The binder covers a mostly helical surface on a DUF2889 domain-containing protein from Peptococcaceae, where hydrophobic and charged side chains lie between flanking loops. All structures and changes in binding here come from computer prediction, with no laboratory measurement.

Target: MHLFNRSITVNVQSEDYKSAQVRGVFLDSHHELCLDFSVDLATFAITAAAAEWRRAPHADCGQVEKKAGRLVGLKLTHGVRKEIQKTVGQEAGCTHLMDLTLECVKSFVQARFSLLRLTKSEPELSAYVEDYLKGSCYHFRRNKDVSVTEGPGPKSGRSVPEQTGSGT

Starting binder: MSEIYEFLKMSESLVDEESMEEYEEFMRQVEEAMEEFEENGGGSLEELFDKLEYLYSEFVNAIDL

Folding the sequences together gives this model.
């Protein structure tokens, strides 16, 4: 006999690589709660948030859209679990929204590496830039960062003398 | 390659004092992986990214946001 089911599904997407859209669905035998929020990828702040009960017992938490709006401005950095609990999980909050939000944020943090791989594939980006800017590659680099010609690279750290001449 | 390192280094923003040890071990493993990749003449970039993604996943799971 099946007694209970619960799942949380999260999707993290970005079309412009400047913001991410996070959509979570909390689904169990009694509940279906949706949360959508946007994250600024430069600041990691939530810029928009909306939540909706699609199915809930009539005694469940109300004003979930207003409570989701309290997430706007929250930075997805250290201590975010405590901030989510304070914002949507305590006496004025909703435990279902809190749980869904925590999973959505964790999924967003995991997805940051995927974003890195898609936007920082240096061979593909370098090939594309060279193709369009061929003949002005140094001009492009010079116009962008003229003051970094002697960057703090570990030049001396790599020139460790490996001479075995003292073996005489 | 420095852009990847800077991204991973910025994950310090995910930790507090209690999780700093996990961050420091994560970054040590990242630096070791990148040094090995460079010493081996750049090997497979795909393999490096897979290893870094594994390390990042382990770190994120360890700090329990």
């Amino acid at each position: 006999m099946h007694l209970f089911n619960r799942s949380i599904t999260v999707n993290v997407q970005s079309e412009d690589y400047k913001s991410a859209q996070v959509r979570g669905v909390f689904l169990d035998s009694h509940h279906e709660l949706c949360l959508d929020f946007s994250v600024d990828l430069a600041t990691f702040a939530i810029t928009a948030a909306a939540a909706e009960w699609r199915r809930a017992p009539h005694a469940d938490c109300g004003q979930v859209e207003k409570k989701a709006g309290r997430l706007v401005g929250l930075k997805l950095t250290h201590g975010v679990r405590k901030e989510i609990q304070k914002t949507v999980g305590q006496e004025a909050g909703c435990t279902h929204l809190m749980d869904l939000t925590l999973e959505c944020v964790k999924s967003f943090v995991q997805a940051r590496f995927s974003l890195l791989r898609l936007t920082k594939s240096e061979p593909e980006l370098s090939a594309y830039v060279e193709d369009y800017l061929k003949g002005s590659c140094y001009h492009f680099r010079r116009n962008k960062d003229v003051s970094v010609t002697e960057g703090p690279g570990p030049k001396s750290g790599r020139s460790v003398p490996e001479q075995t001449g003292s073996g005489t | 390659m420095s852009e990847i390192y800077e991204f991973l280094k910025m994950s310090e923003s995910l930790v507090d004092e209690e999780s700093m040890e996990e961050y420091e071990e994560f970054m040590r493993q990242v630096e070791e992986a990148m040094e090995e990749f460079e010493e081996n003449g750049g090997g497979s970039l795909e393999e490096l990214f897979d290893k870094l993604e594994y390390l990042y996943s382990e770190f994120v799971n360890a700090i329990d946001l």

The binder has three helices and 65 residues. Every mutation is in the binder, and every residue numbered above 65 is the target's. Each mutant is built on and compared with the incumbent, the best design so far.

Problem: What does Leu65→Asp do at the binder's C-terminus?

Solution: The mutant is predicted to bind worse and has no reliable placement. Leu65 rests against target Lys106 and Val109, and a short, charged aspartate probably cannot replace that hydrophobic contact.

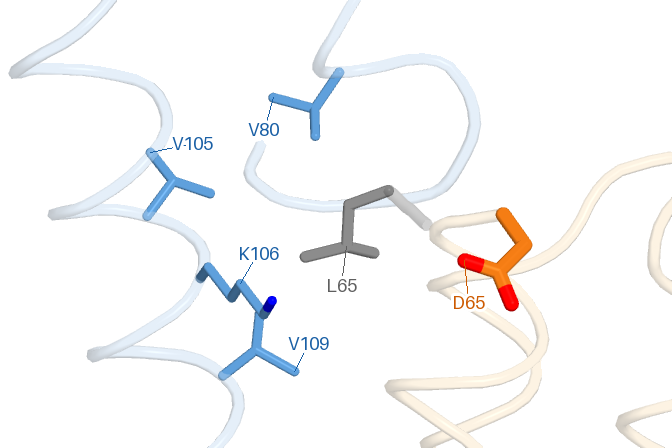
Leu65→Asp near Val105, Lys106 and Val109, with the old side chain gray, the new one orange and target residues blue. Dashes in these pictures mark polar contacts in a single prediction; the description keeps to bonds found in a majority of the models.

Problem: How do Leu14→Met in helix 1 and Glu38→Leu in helix 2 fare?

Solution: Predicted binding is about the same. Methionine, also hydrophobic, keeps leucine's contact with Val109. Leu38 reaches Leu133, where glutamate had no steady partner, but the binder shifts and Leu8 loses Phe113.

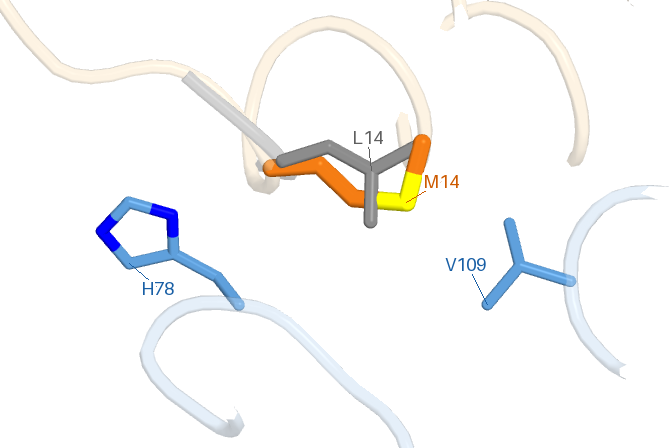
Leu14→Met beside target His78 and Val109.

Problem: What follows from Leu14→Glu with Leu52→Tyr in helix 3?

Solution: The pair is predicted to bind worse, with an uncertain pose. Leu14 lay against Val109 and Leu52 against Phe113. Burying a charge or fitting a larger ring could each be costly, and the two are not separated.

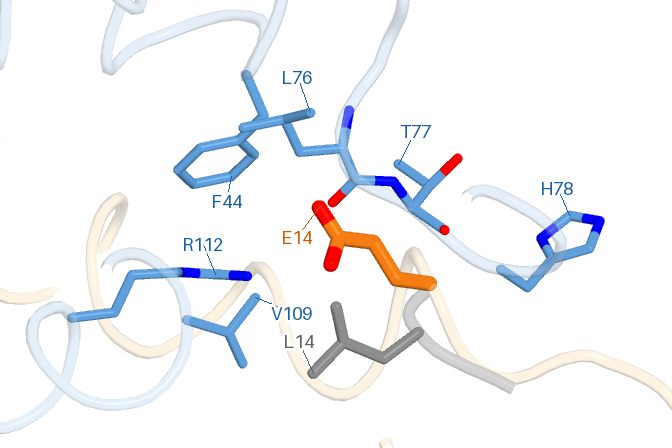
Leu14→Glu near target His78, Val109 and Arg112.

Problem: What does reversing a charge in helix 3, Glu53→Lys, do?

Solution: It makes little predicted difference. The salt bridge to Arg117 goes, but lysine still lies against Phe113. New hydrogen bonds, from Ser57 to Gln110 and from Leu65's backbone to Gly79 and Val80, may compensate.

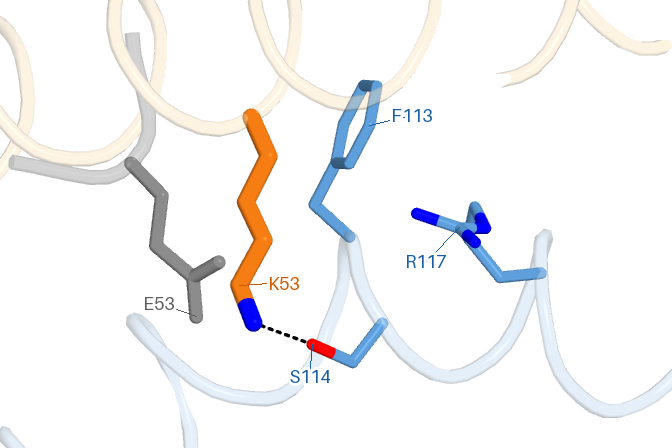
Glu53→Lys beside target Phe113, Ser114 and Arg117.

Problem: What about Met1→Lys at the N-terminus with Glu53→Val?

Solution: This mutant is predicted to bind worse and cannot be placed with confidence. Met1 had no steady contact, whereas Glu53 met Phe113 and Arg117. Valine is short and favors helices less, though either mutation could be responsible.

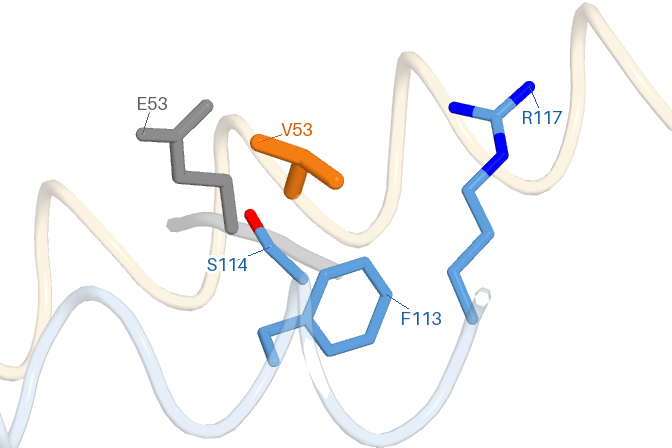
Glu53→Val beside target Phe113, Ser114 and Arg117.

Problem: How does Ser13→Ala in helix 1 compare?

Solution: It is predicted to bind about as well. Serine hydrogen-bonds with His78. In a shifted pose, alanine nestles against Thr77 and His78 and makes a backbone bond to Gly79, so the hydroxyl seems dispensable.

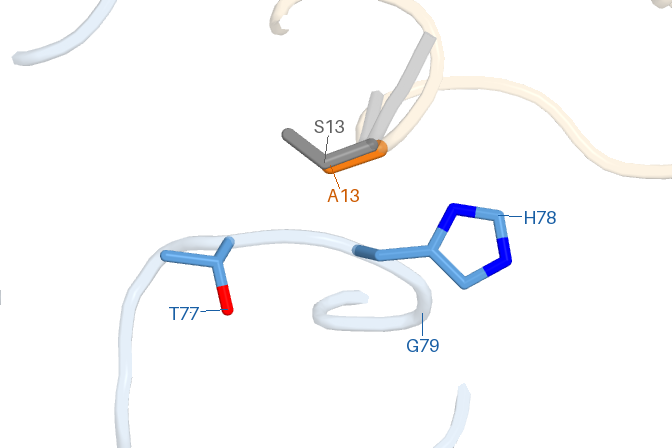
Ser13→Ala beside target Thr77, His78 and Gly79.

Problem: What does shortening a side chain with Glu53→Asp do?

Solution: Predicted binding hardly changes. Aspartate keeps both the Phe113 contact and the Arg117 salt bridge, while the binder shifts and Phe49 meets Lys120. Either acid appears to fit.

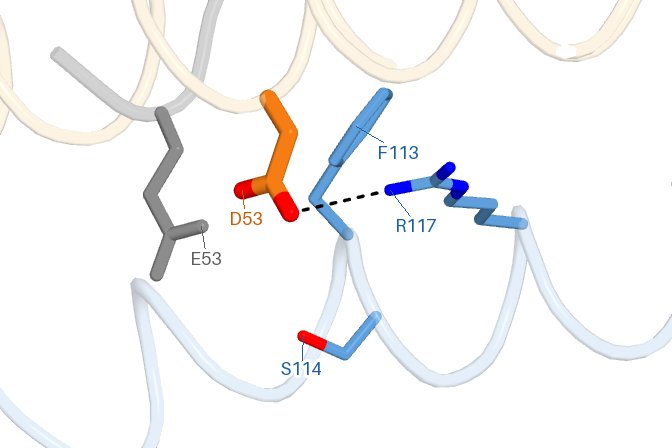
Glu53→Asp beside target Phe113, Ser114 and Arg117.

Problem: How do Val15→Ile, in the loop after helix 1, and Glu53→Ala fare?

Solution: Together they are predicted to bind worse, leaving the pose unresolved. Val15 only grazed His78, while alanine removes most of a side chain that met Phe113 and Arg117. Position 53 may prefer a polar residue longer than alanine, but both hydrophobic substitutions came with a second mutation.

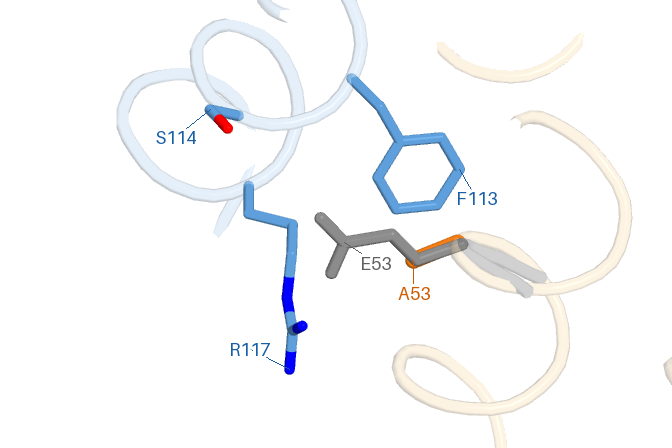
Glu53→Ala beside target Phe113, Ser114 and Arg117.

Problem: What does Leu45→Arg do near the start of helix 3?

Solution: The mutant is predicted to bind better and becomes the incumbent. Neither side chain touches the target steadily, so contacts do not explain the gain. A positive charge may suit the neighborhood of Glu130.

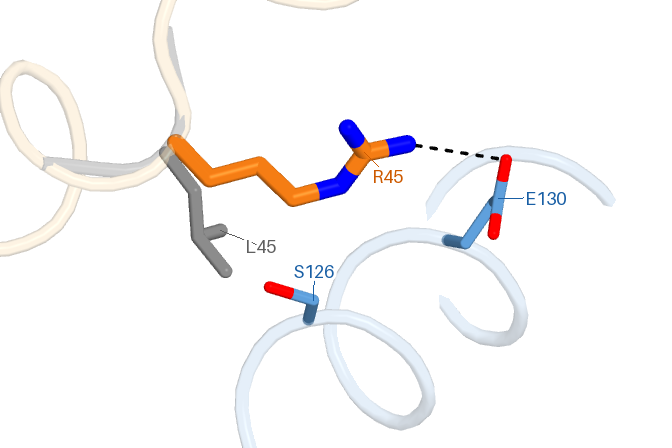
Leu45→Arg near target Ser126 and Glu130.

Problem: What follows from Glu3→Phe in helix 1 with Asp64→Gly near the C-terminus?

Solution: This mutant is predicted to bind far better, and both mutations join Arg45 in the incumbent. Glu3 touched Leu116 and formed a salt bridge with Lys120. Phenylalanine spreads across Phe113, Leu116, Arg117 and Lys120, and its backbone bonds to Ser121 and Glu122.

The binder shifts, and Met1, Ser2 and Ile4 also hydrogen-bond to that loop, while Phe7 leaves Arg112 and Leu116. Gly64 only brushes Arg81, which aspartate lay against. The ring plausibly anchors the N-terminus, but neither mutation is tested alone.

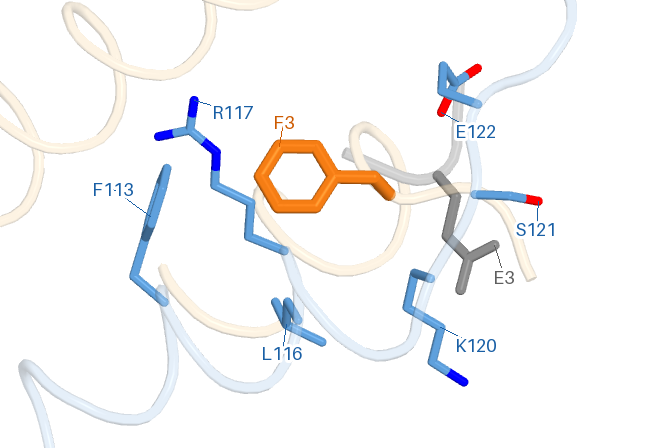
Glu3→Phe among target Phe113, Leu116, Arg117, Lys120, Ser121 and Glu122.

Problem: How do Ile4→Met and Ser13→Glu, both in helix 1, compare?

Solution: The pair is predicted to bind far worse, in a different pose. Ile4 bonded through its backbone to Glu122 and lay against Glu122, Leu125 and Tyr128, whereas methionine meets Leu116. Position 13 trades a hydrogen bond to Thr77 for a backbone bond to His78.

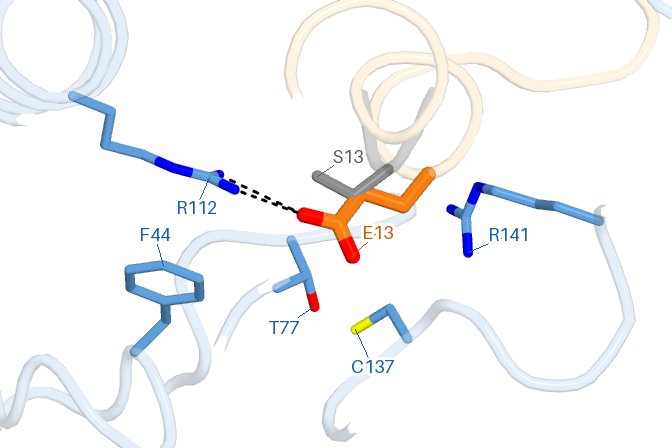
Ser13→Glu near target Thr77, Arg112 and Arg141.

Problem: What does Ile4→Met do alone?

Solution: It too is predicted to bind far worse, so it suffices for a large loss. Methionine again moves to Leu116, Phe3 loses Phe113 and Arg117, and Met1 lets go of Ser121. Isoleucine's branched shape probably seats the N-terminus in a way a flexible chain cannot.

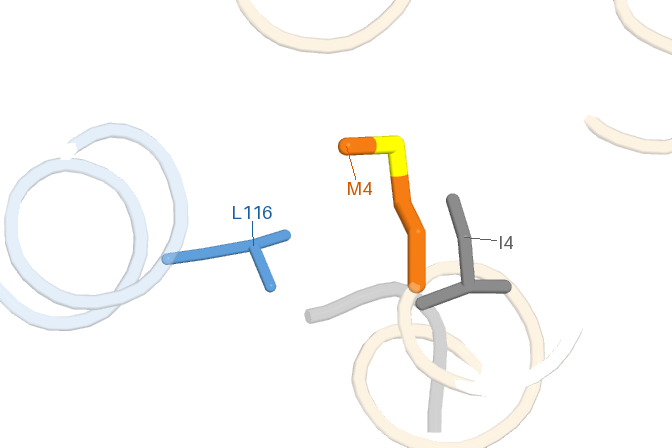
Ile4→Met beside target Leu116.

Problem: What about Glu35→Arg in helix 2 with Gly41→Pro in the following loop?

Solution: The mutant is predicted to bind far worse. Arginine loses Glu35's contact with Leu133, and position 41 has no steady partner either way. The binder shifts, breaking the bonds from Met1 and Ser2 to the target loop. Proline may distort the binder's turn, though the charge reversal could also matter.

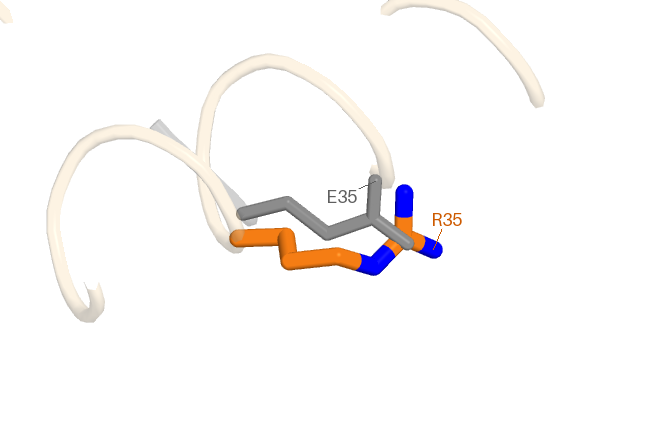
Glu35→Arg, with no target residue close enough to draw.

Problem: How do two larger aromatics in helix 3, Phe49→Tyr and Tyr56→Trp, fare?

Solution: They are predicted to bind far worse. Trp56 keeps tyrosine's contacts with Val109, Gln110 and Phe113 and adds a hydrogen bond to Gln110's backbone. Position 49, however, moves from Arg117 and Leu125 to Lys120 and Val129, and Met1 and Ser2 lose their loop bonds. Extra bulk at either site may displace the binder.

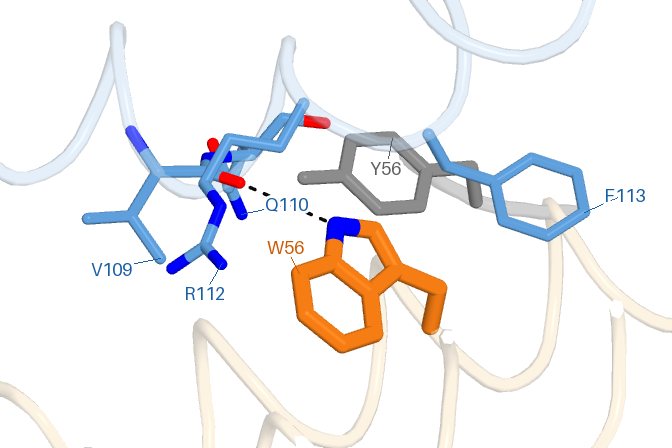
Tyr56→Trp among target Val109, Gln110, Arg112 and Phe113.

Problem: What does Ser2→Leu do just before helix 1?

Solution: The mutant is predicted to bind far worse, with no dependable pose. Ser2 hydrogen-bonds to Glu122. Leucine has no hydroxyl to offer and probably crowds this polar spot.

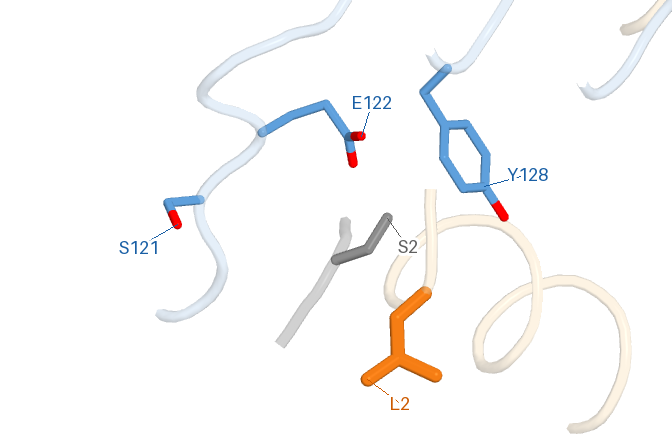
Ser2→Leu near target Ser121, Glu122 and Tyr128.

Problem: How does Leu52→Met compare?

Solution: Predicted binding stays level. Methionine covers Phe113 as leucine does, suggesting that either aliphatic chain serves, although Met1's backbone bond to Ser121 is lost.

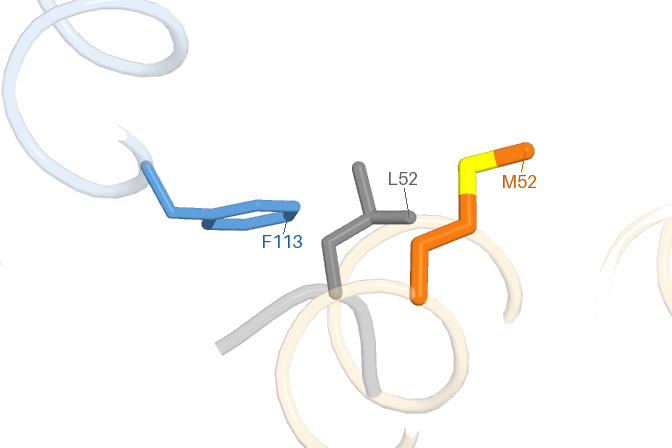
Leu52→Met beside target Phe113.

Problem: What follows from Glu38→Ala?

Solution: The mutant is predicted to bind about equally well. In the incumbent, Glu38 lies against Val129, Leu133 and the like-charged Glu130, while alanine only skims the first two. Relief from repulsion may offset the lost packing, along with the lost Met1–Ser121 and Phe3–Lys120 contacts.

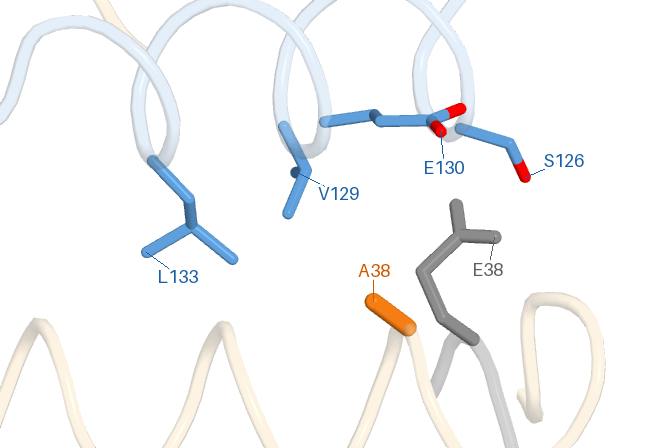
Glu38→Ala near target Ser126, Val129, Glu130 and Leu133.

Problem: What does Ile4→His do?

Solution: This mutant is predicted to bind worse. Histidine keeps Tyr128 but loses Glu122 and Leu125, and the shifted binder gives up several bonds to Ser121 and Glu122. A flat, polar ring, like methionine, seems a poor substitute for isoleucine's shape.

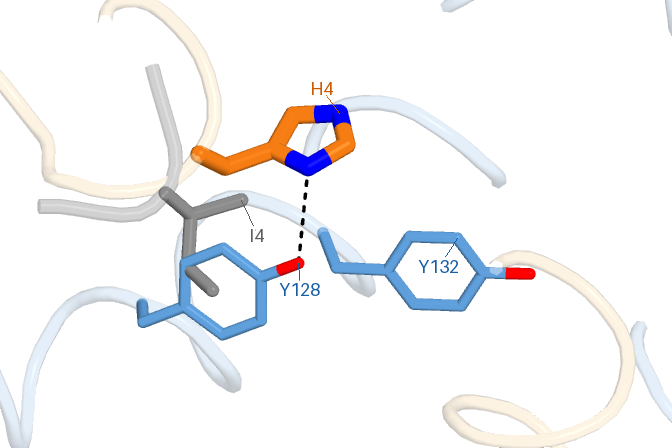
Ile4→His near target Tyr128 and Tyr132.

The best design overall carries Glu3→Phe, Leu45→Arg and Asp64→Gly. It is predicted to bind far better than the starting binder, and its modelled interface is confident.

Final binder: MSFIYEFLKMSESLVDEESMEEYEEFMRQVEEAMEEFEENGGGSREELFDKLEYLYSEFVNAIGL

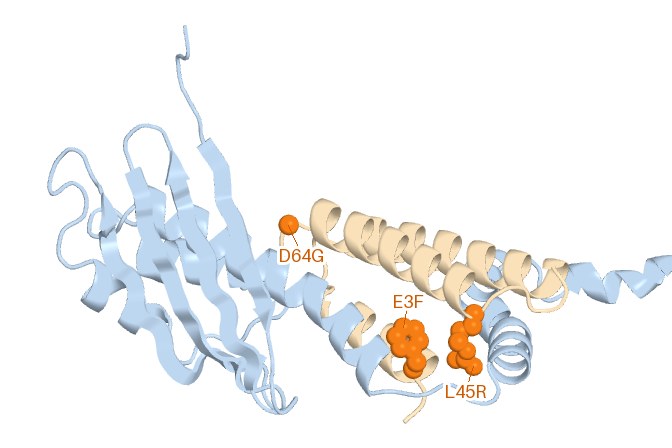
The final complex, with the target pale blue, the binder pale orange and the mutated side chains as orange spheres.

The predictions favor a binder whose N-terminus fits closely against the target's Ser121–Glu122 loop. That means a small hydrogen-bonding serine at position 2, a branched isoleucine at 4 and, judging from a paired mutation, an aromatic ring at 3. Arginine is favored over leucine at 45, and in the final complex it reaches Glu122's backbone and Leu125.

Around target Val109 and Phe113, the predictions favor hydrophobic cover from binder positions 14, 52, 56 and 65, with methionine tolerated at 14 and 52. Position 53 accepts either charge, and 13 and 38 accept alanine. The mutations to avoid are leucine at 2, methionine or histidine at 4 and aspartate at 65. Less certainly, because they appear only in pairs, the predictions also discourage a charge at 14, valine or alanine at 53, arginine at 35, proline at 41 and larger rings at 49, 52 or 56.